Researcher: The target is RelE, an addiction module toxin from Fusobacterium: MEIRYKNKRIRDICENEKKAIKKYNKIIAEKLIFSIEFLKNSKSLKDVADYNNFRLHELKYERKGQFAIDLGKTTGYRLIIEPVTVNKENEIISYESINIVEIMEVSNHYE

The starting binder is a nanobody: QVQLQESGGGLVQAGGSLRLSCTTSGFDADVRTLSWFRQAPGEEREFVGEIYVDFDYTRYADSVKGRFTISRDNAKNTFYLQMNSLKTEDTAVYYCARPKTKLPFLEKPEEYDPWGQGTQVTVSS

Co-folded model of the target and the binder:
Amino acid sequence: MEIRYKNKRIRDICENEKKAIKKYNKIIAEKLIFSIEFLKNSKSLKDVADYNNFRLHELKYERKGQFAIDLGKTTGYRLIIEPVTVNKENEIISYESINIVEIMEVSNHYE
Amino acid sequence: QVQLQESGGGLVQAGGSLRLSCTTSGFDADVRTLSWFRQAPGEEREFVGEIYVDFDYTRYADSVKGRFTISRDNAKNTFYLQMNSLKTEDTAVYYCARPKTKLPFLEKPEEYDPWGQGTQVTVSS
């Protein structure tokens, strides 16, 4: 799957374990780096949805169209991603058709 | 300084099953990530599958997907390769190996160290 980043800061954190450790901790950093490699090696969002530990789900309201991936069941952290679509303003297609995502942020569930 | 040792290889008829073991020992023997490879005579080592215990994640080469299963005994530092519905094409020396990094999706033999000594699996018709 093609991975894009919202900005350089999130790319640096997602692509560099040492930076992720400094920003968060070793546990979150390991979950994040594994999740990024999983996304890169997935054919589509269907593969992500099939991995139960991610608990992939679509966000609502202002974030409708964005999805969350758990970064560990007990950490309270999530990876927020957005499918990149070229021709649909408000149409949802199957997860098999989504093969490009943008990494938006890493979010603490209890902020 | 981790040491890996495979066992459980042998002769089995096509359609049969076999379970291989990979025992880890030595300094820091709490191995939580492992891959299985195989090598037929005159061929390169071929990726079979990987397990990441901390992520509850396994992945398999297409040629064995649905027939082979990797697991770990948490109490014994032993990994297993359960091979079902065996075919003559599965005949090879099977190796377990530890990746040099914690990254998943490493399929090149150069990305692994240490290796076990291998166990022969022969599938007859």
């Amino acid at each position: 799957m093609e991975i894009r980043y919202k900005n350089k800061r999130i790319r640096d954190i997602c692509e560099n374990e040492k930076k992720a450790i400094k920003k968060y901790n070793k546990i979150i950093a390991e979950k994040l780096i594994f999740s990024i490699e999983f996304l890169k090696n997935s054919k589509s969002l269907k593969d992500v949805a099939d991995y139960n530990n991610f608990r992939l789900h679509e966000l609502k309201y202002e974030r409708k169209g964005q999805f969350a991936i758990d970064l560990g069941k007990t950490t309270g952290y999530r990876l927020i991603i957005e499918p990149v679509t070229v021709n649909k303003e408000n149409e949802i297609i199957s997860y098999e058709s989504i093969n490009i995502v943008e990494i938006m942020e890493v979010s603490n569930h209890y902020e | 300084q981790v040491q890996l040792q495979e066992s459980g290889g042998g002769l089995v008829q096509a359609g049969g099953s076999l379970r291989l073991s990979c025992t880890t020992s030595g300094f820091d023997a709490d191995v939580r990530t492992l891959s299985w490879f195989r090598q037929a005579p005159g061929e390169e080592r071929e990726f079979v599958g990987e397990i990441y215990v901390d992520f509850d994640y396994t992945r398999y080469a297409d040629s064995v997907k649905g027939r082979f299963t990797i697991s770990r005994d948490n109490a014994k530092n032993t990994f297993y390769l359960q091979m079902n519905s065996l075919k003559t094409e599965d005949t090879a020396v099977y190796y377990c190996a530890r990746p040099k990094t914690k990254l998943p999706f490493l399929e090149k033999p150069e990305e692994y160290d240490p290796w076990g000594q291998g166990t022969q699996v022969t599938v007859s018709s």

How does it sit on the target?

Modeller: All the structures and outcomes here are computed predictions, untested by experiment. Numbering runs sequentially along each chain, without an antibody scheme.

From the binder's CDR2 loop, Tyr52, Phe55 and Tyr57 gather around target Phe34. Binder Asp54 makes a backbone hydrogen bond with target Lys31, and Phe55 does likewise with target Tyr51 and Asn53. In CDR3, Leu103, Pro104 and Phe105 lie against target Glu37, while Lys102 forms a salt bridge with target Glu30, close to the like charge of target Lys26.

Researcher: What does Y57K do in CDR2?

Modeller: The modelled interaction gets much weaker. Tyr57 rests against target Phe34, Phe38 and Tyr51, whereas the lysine variant has no reliable placement. A flexible, charged chain probably suits that aromatic patch poorly. The starting design remains the parent, the best design so far, on which each step builds.

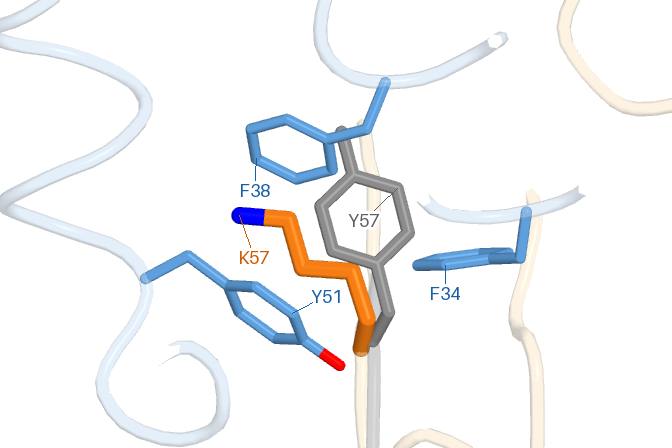
Y57K beside target Phe34, Phe38 and Tyr51, with the old side chain gray, the new one orange and target residues blue. Each close-up shows one of several predicted models, with close polar atoms joined by dashes; the text counts only contacts that most of the models share.

Researcher: And T33R, in CDR1?

Modeller: This is expected to be a stronger binder, and it becomes the parent. Neither threonine nor arginine touches the target consistently here, so the contacts don't explain the gain.

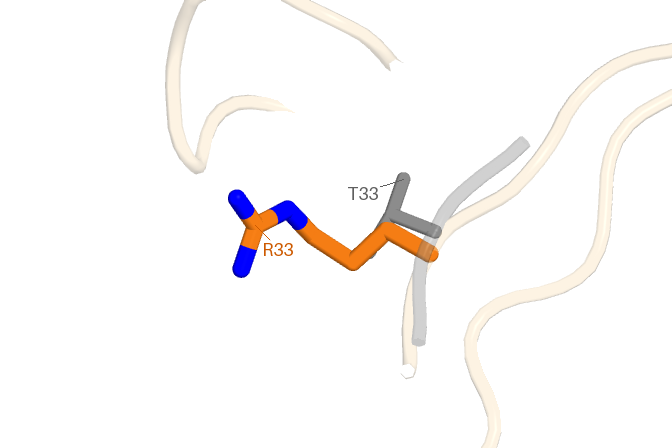
T33R, with no target residue near enough to draw.

Researcher: What about Y57I?

Modeller: Predicted binding is much weaker, so Tyr57 stays. Its contacts with the three target aromatics give way to an uncertain pose. Isoleucine is hydrophobic, which suggests that greasiness alone cannot replace the ring's reach and flat face.

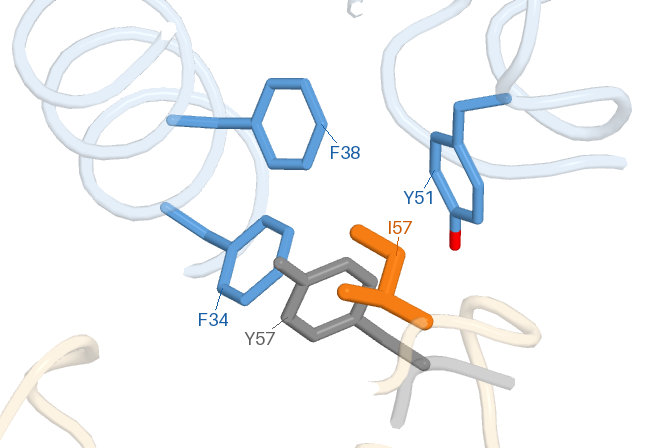
Y57I with target Phe34, Phe38 and Tyr51.

Researcher: How does Y57T fare?

Modeller: It too is expected to be a much weaker binder than the parent, and is dropped. No dependable pose emerges. Threonine keeps a hydroxyl but is probably too short to span the patch that tyrosine covers.

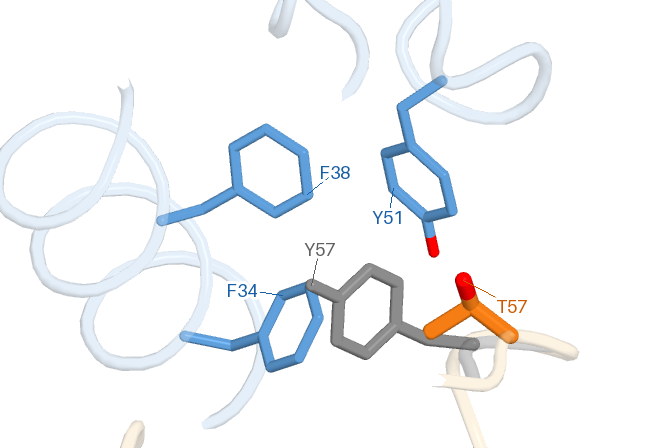
Y57T near target Phe34, Phe38 and Tyr51.

Researcher: What happens with K102R/P104L in CDR3?

Modeller: The modelled interaction gets much weaker, and the parent stands. In that parent, Lys102 forms salt bridges with target Glu17 and Glu30; arginine here keeps only the one to Glu17. Pro104 lies against target Phe34 and Glu37, while leucine meets Phe34 and Phe38. Binder Asp54 also loses its backbone hydrogen bond to target Lys31. The loop may settle differently, but neither change can be blamed alone.

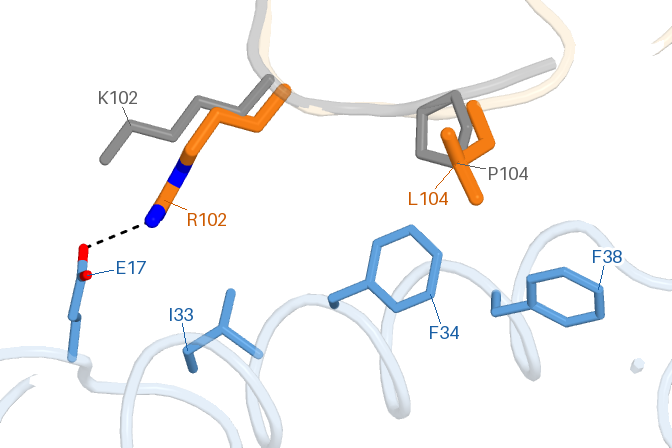
K102R/P104L with target Glu17, Ile33, Phe34 and Phe38.

Researcher: And F55Y/P104I, across CDR2 and CDR3?

Modeller: A much weaker binder is expected, so neither change is kept. Tyr55 preserves most of phenylalanine's contacts but no longer rests on target Glu30. Ile104 touches the same residues as proline. Elsewhere, binder Asp54 loses its bond to target Lys31, and binder Phe105 leaves target Glu37. The added hydroxyl, the branched isoleucine or both may disturb the fit.

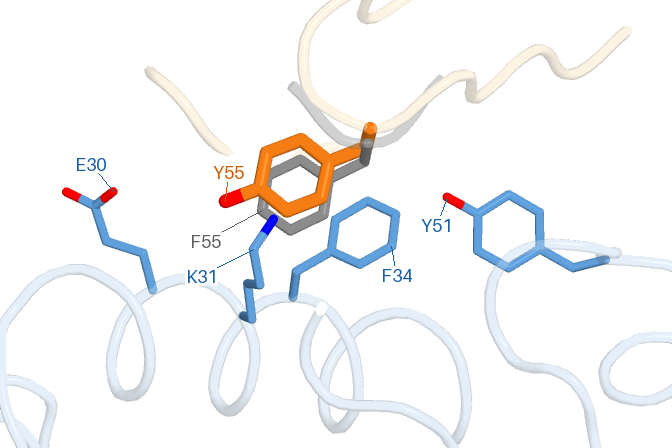
F55Y with target Glu30, Lys31, Phe34 and Tyr51.

Researcher: What does F105K do?

Modeller: It makes the modelled interaction much weaker and is discarded. Binder Phe105 lies across target Glu37, Phe38 and Asn41; with lysine, the binder cannot be placed with confidence. Although lysine could in principle pair with Glu37, this stretch of helix seems to need a broad nonpolar surface.

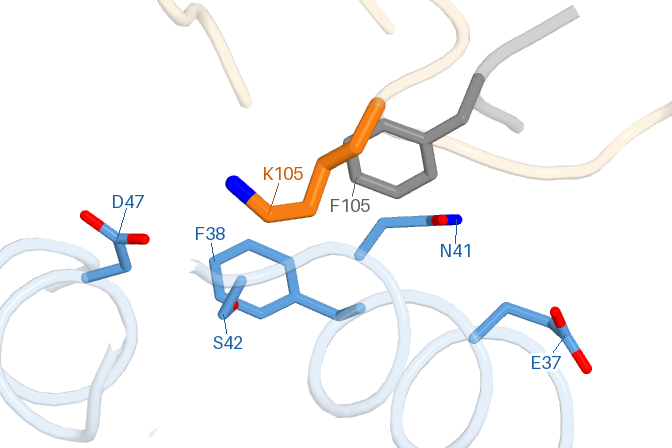
F105K among target Glu37, Phe38, Asn41, Ser42 and Asp47.

Researcher: How about P104F?

Modeller: The modelled interaction gets stronger, and P104F joins T33R in the parent. Like proline, phenylalanine contacts target Phe34 and Glu37, and neighbouring binder Phe105 now reaches Phe34 as well. The gain comes despite binder Lys102 losing its salt bridge to target Glu30, and binder Asp54 sitting near that same negative charge. Fuller aromatic packing plausibly outweighs those costs.

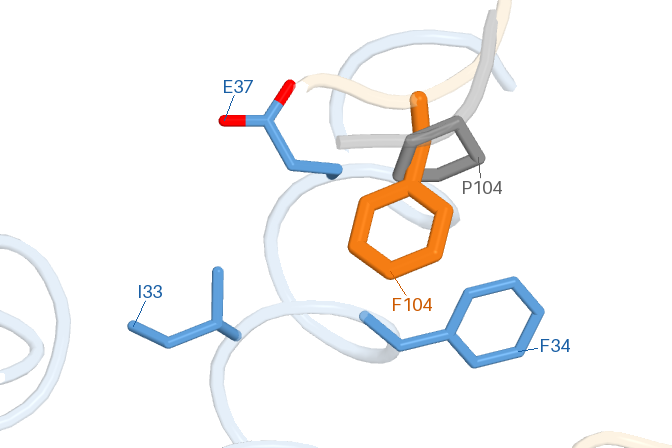
P104F with target Ile33, Phe34 and Glu37.

Researcher: What comes of K102N/F104A?

Modeller: This variant is expected to bind much more weakly, leaving the parent in place. Lys102's salt bridge with target Glu17 dwindles to a glancing contact from neutral asparagine. Ala104 still touches target Glu37 but misses Phe34. Charge pairing and ring packing disappear together, so their shares cannot be separated.

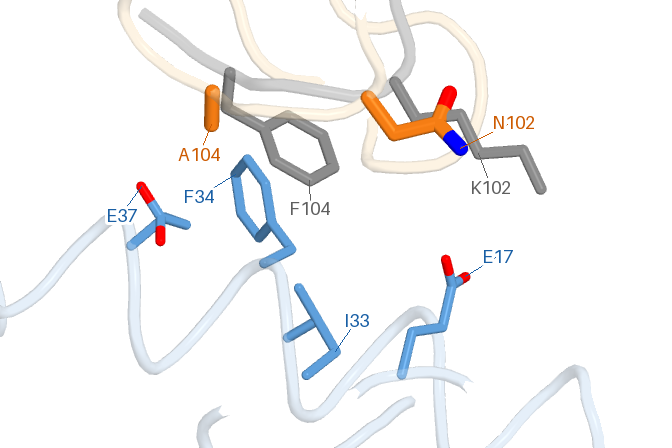
K102N/F104A with target Glu17, Ile33, Phe34 and Glu37.

Researcher: And D56Y, in CDR2?

Modeller: Predicted binding gets weaker, so Asp56 is retained. Aspartate only brushes target Tyr51 and Asn53, whereas tyrosine settles against Asn53, and binder Arg33 gains a salt bridge to target Glu30. These apparent gains leave the decline unexplained.

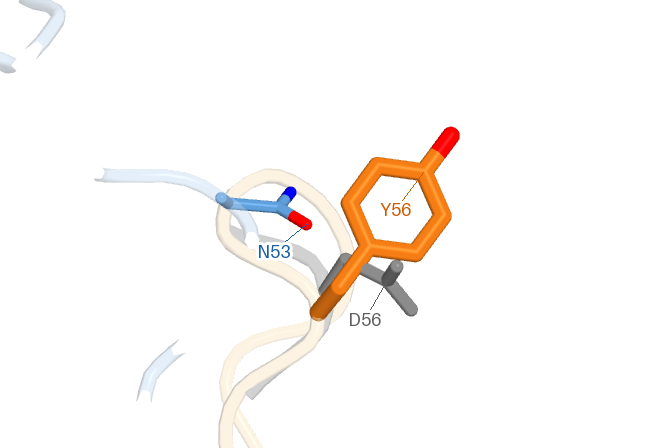
D56Y beside target Asn53.

Researcher: What does K102R/L103R do?

Modeller: It is expected to give a stronger binder, and both changes enter the parent. Lys102 pairs only with target Glu17. Arg102 bridges to both Glu17 and Glu30, and lies against Glu17 and target Lys26 despite the latter's positive charge. Leu103 has no lasting contact in the outgoing parent, while Arg103 forms a salt bridge with target Glu37.

Long, positive side chains seem well matched to these glutamates, though the credit belongs to the pair. K102R also appears in the much weaker prediction with P104L, so its neighbours evidently matter.

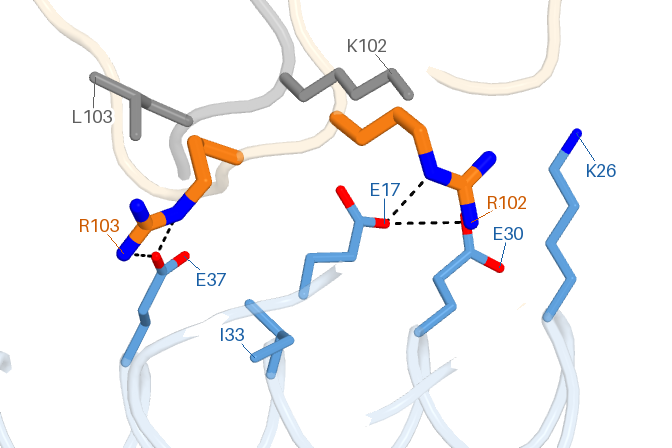
K102R/L103R with target Glu17, Lys26, Glu30, Ile33 and Glu37.

Researcher: What about F104R?

Modeller: The modelled interaction gets weaker, so Phe104 stays. In this parent its ring covers target Glu30, Ile33, Phe34 and Glu37, alongside a backbone hydrogen bond to Glu37. Arginine keeps that bond and adds a salt bridge to Glu37, but gives up Glu30 and Ile33. Meanwhile binder Arg103 loses its own bridge to Glu37, so the new charge may merely compete for a partner. Binder Asp54's bond to target Lys31 and binder Arg102's packing against target Glu17 also go.

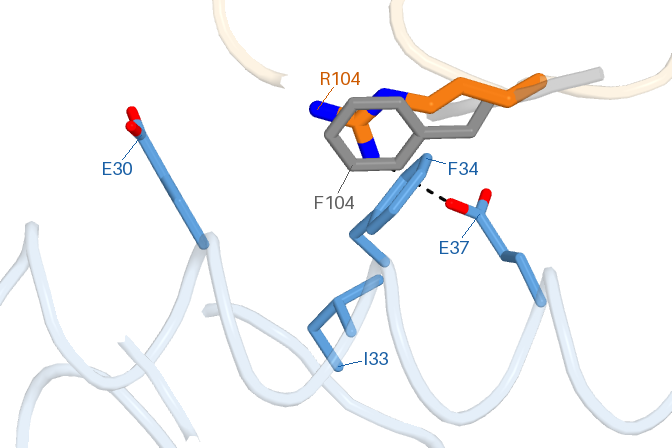
F104R with target Glu30, Ile33, Phe34 and Glu37.

Researcher: How does F55Y/Y57T turn out?

Modeller: Computed binding is much weaker, and the pair is set aside. The parent's two rings together cover target Glu30, Lys31, Phe34, Phe38 and Tyr51, but the variant has no trustworthy pose. Given its earlier effect alone, Y57T could account for this, so the step says little about F55Y.

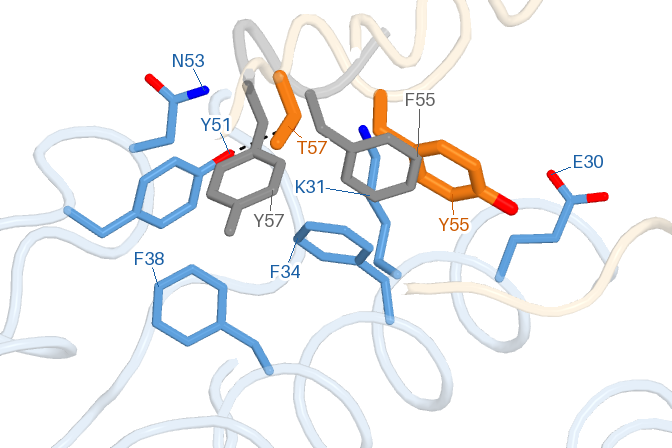
F55Y/Y57T with target Glu30, Lys31, Phe34, Phe38, Tyr51 and Asn53.

Researcher: And D56N?

Modeller: The modelled interaction is about the same, and the parent keeps Asp56. Asparagine grazes target Tyr51 and Asn53 just as aspartate does, suggesting that the charge here matters little. Binder Arg33 again gains a salt bridge with target Glu30, without evident benefit.

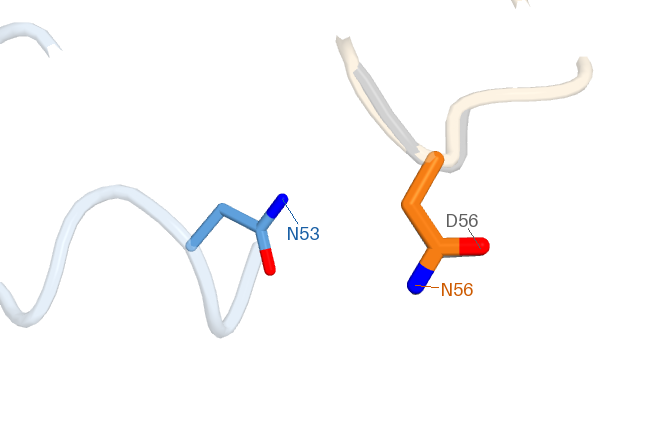
D56N beside target Asn53.

Researcher: What does A29S/Y52N do, in CDR1 and CDR2?

Modeller: A weaker binder is expected, and neither change carries forward. Binder position 29 makes no regular contact as alanine or serine. Tyr52 leans on target Phe34, a contact that asparagine loses. Binder Asp54 also parts from target Glu30 and Lys31, and binder Arg102 stops packing against target Glu17. Losing the ring is the likelier cause, though it is not isolated.

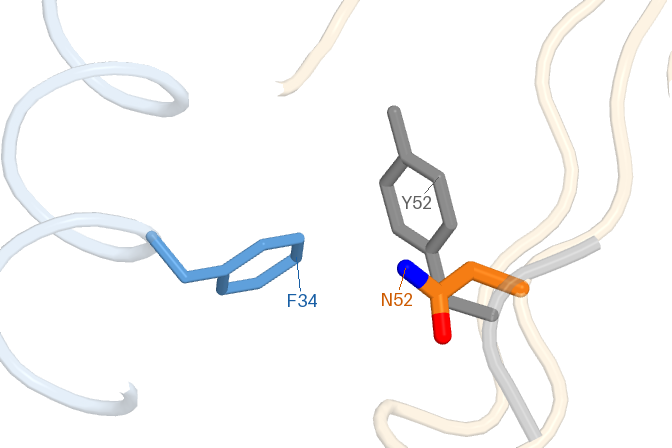
Y52N beside target Phe34.

Researcher: How about F105N?

Modeller: The modelled interaction becomes much weaker, so the parent is unchanged. Phe105 now contacts target Phe34, Glu37, Phe38 and Asn41, and with asparagine the binding arrangement is uncertain. Both a charged and a neutral polar replacement fare badly, which points to a need for the large hydrophobic ring.

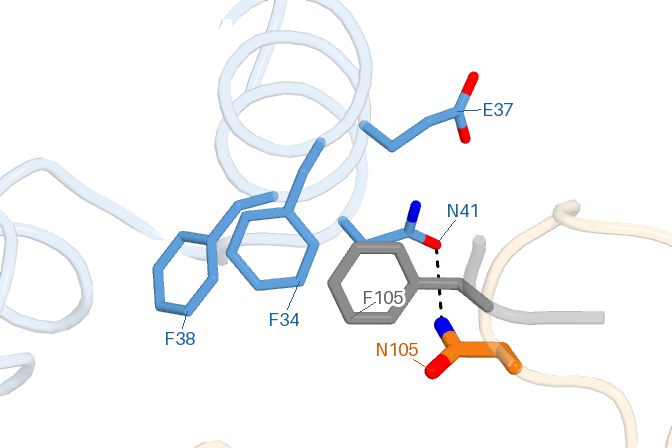
F105N with target Phe34, Glu37, Phe38 and Asn41.

Researcher: And Y52T/F104N?

Modeller: That is expected to be a much weaker binder and is not adopted. Thr52 lacks tyrosine's contact with target Phe34. Asn104 still meets target Phe34 and Glu37 and adds a hydrogen bond to Glu37, but no longer covers Glu30 or Ile33. Binder Asp54 and Arg102 lose the same contacts as with A29S/Y52N. The extra hydrogen bond apparently cannot make up for removing both rings.

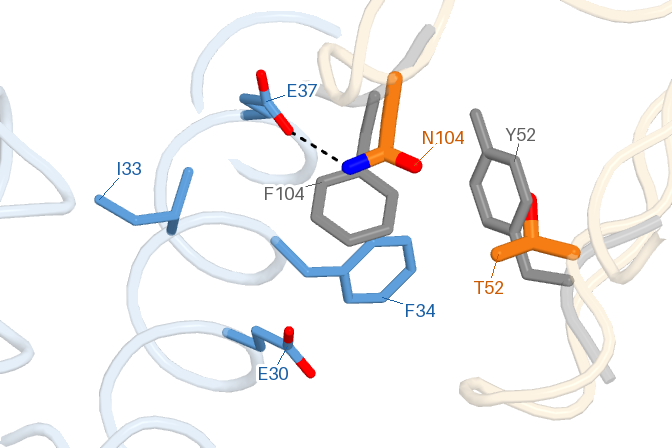
Y52T/F104N with target Glu30, Ile33, Phe34 and Glu37.

Researcher: Which design is best overall?

Modeller: The one carrying T33R/K102R/L103R/P104F, which has a confidently predicted interface and is expected to be a much stronger binder than the start: QVQLQESGGGLVQAGGSLRLSCTTSGFDADVRRLSWFRQAPGEEREFVGEIYVDFDYTRYADSVKGRFTISRDNAKNTFYLQMNSLKTEDTAVYYCARPKTRRFFLEKPEEYDPWGQGTQVTVSS

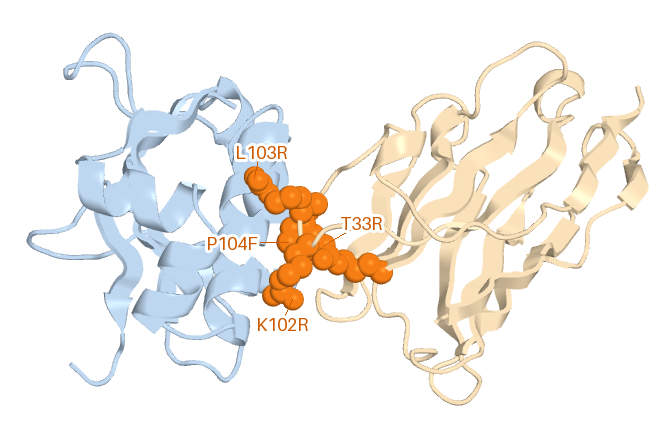
The whole final complex, with the target pale blue, the binder pale orange and side chains that differ from the start as orange spheres.

Researcher: So what does this target want from a binder?

Modeller: The predictions favor aromatic rings clustered around target Phe34 and Phe38. Binder Tyr57 and Phe105 have the clearest support, and phenylalanine is the best residue tried at 104. Binder Tyr52 and Phe55 complete the cluster, though they are only altered in pairs. Beside it, arginines at binder positions 102 and 103 are favored together, meeting target Glu17, Glu30 and Glu37. Binder Arg33 helps for no visible reason, and position 56 accepts aspartate or asparagine better than tyrosine.

The predictions argue against trading the central rings for smaller, polar or charged side chains, even when the trade adds a hydrogen bond or salt bridge.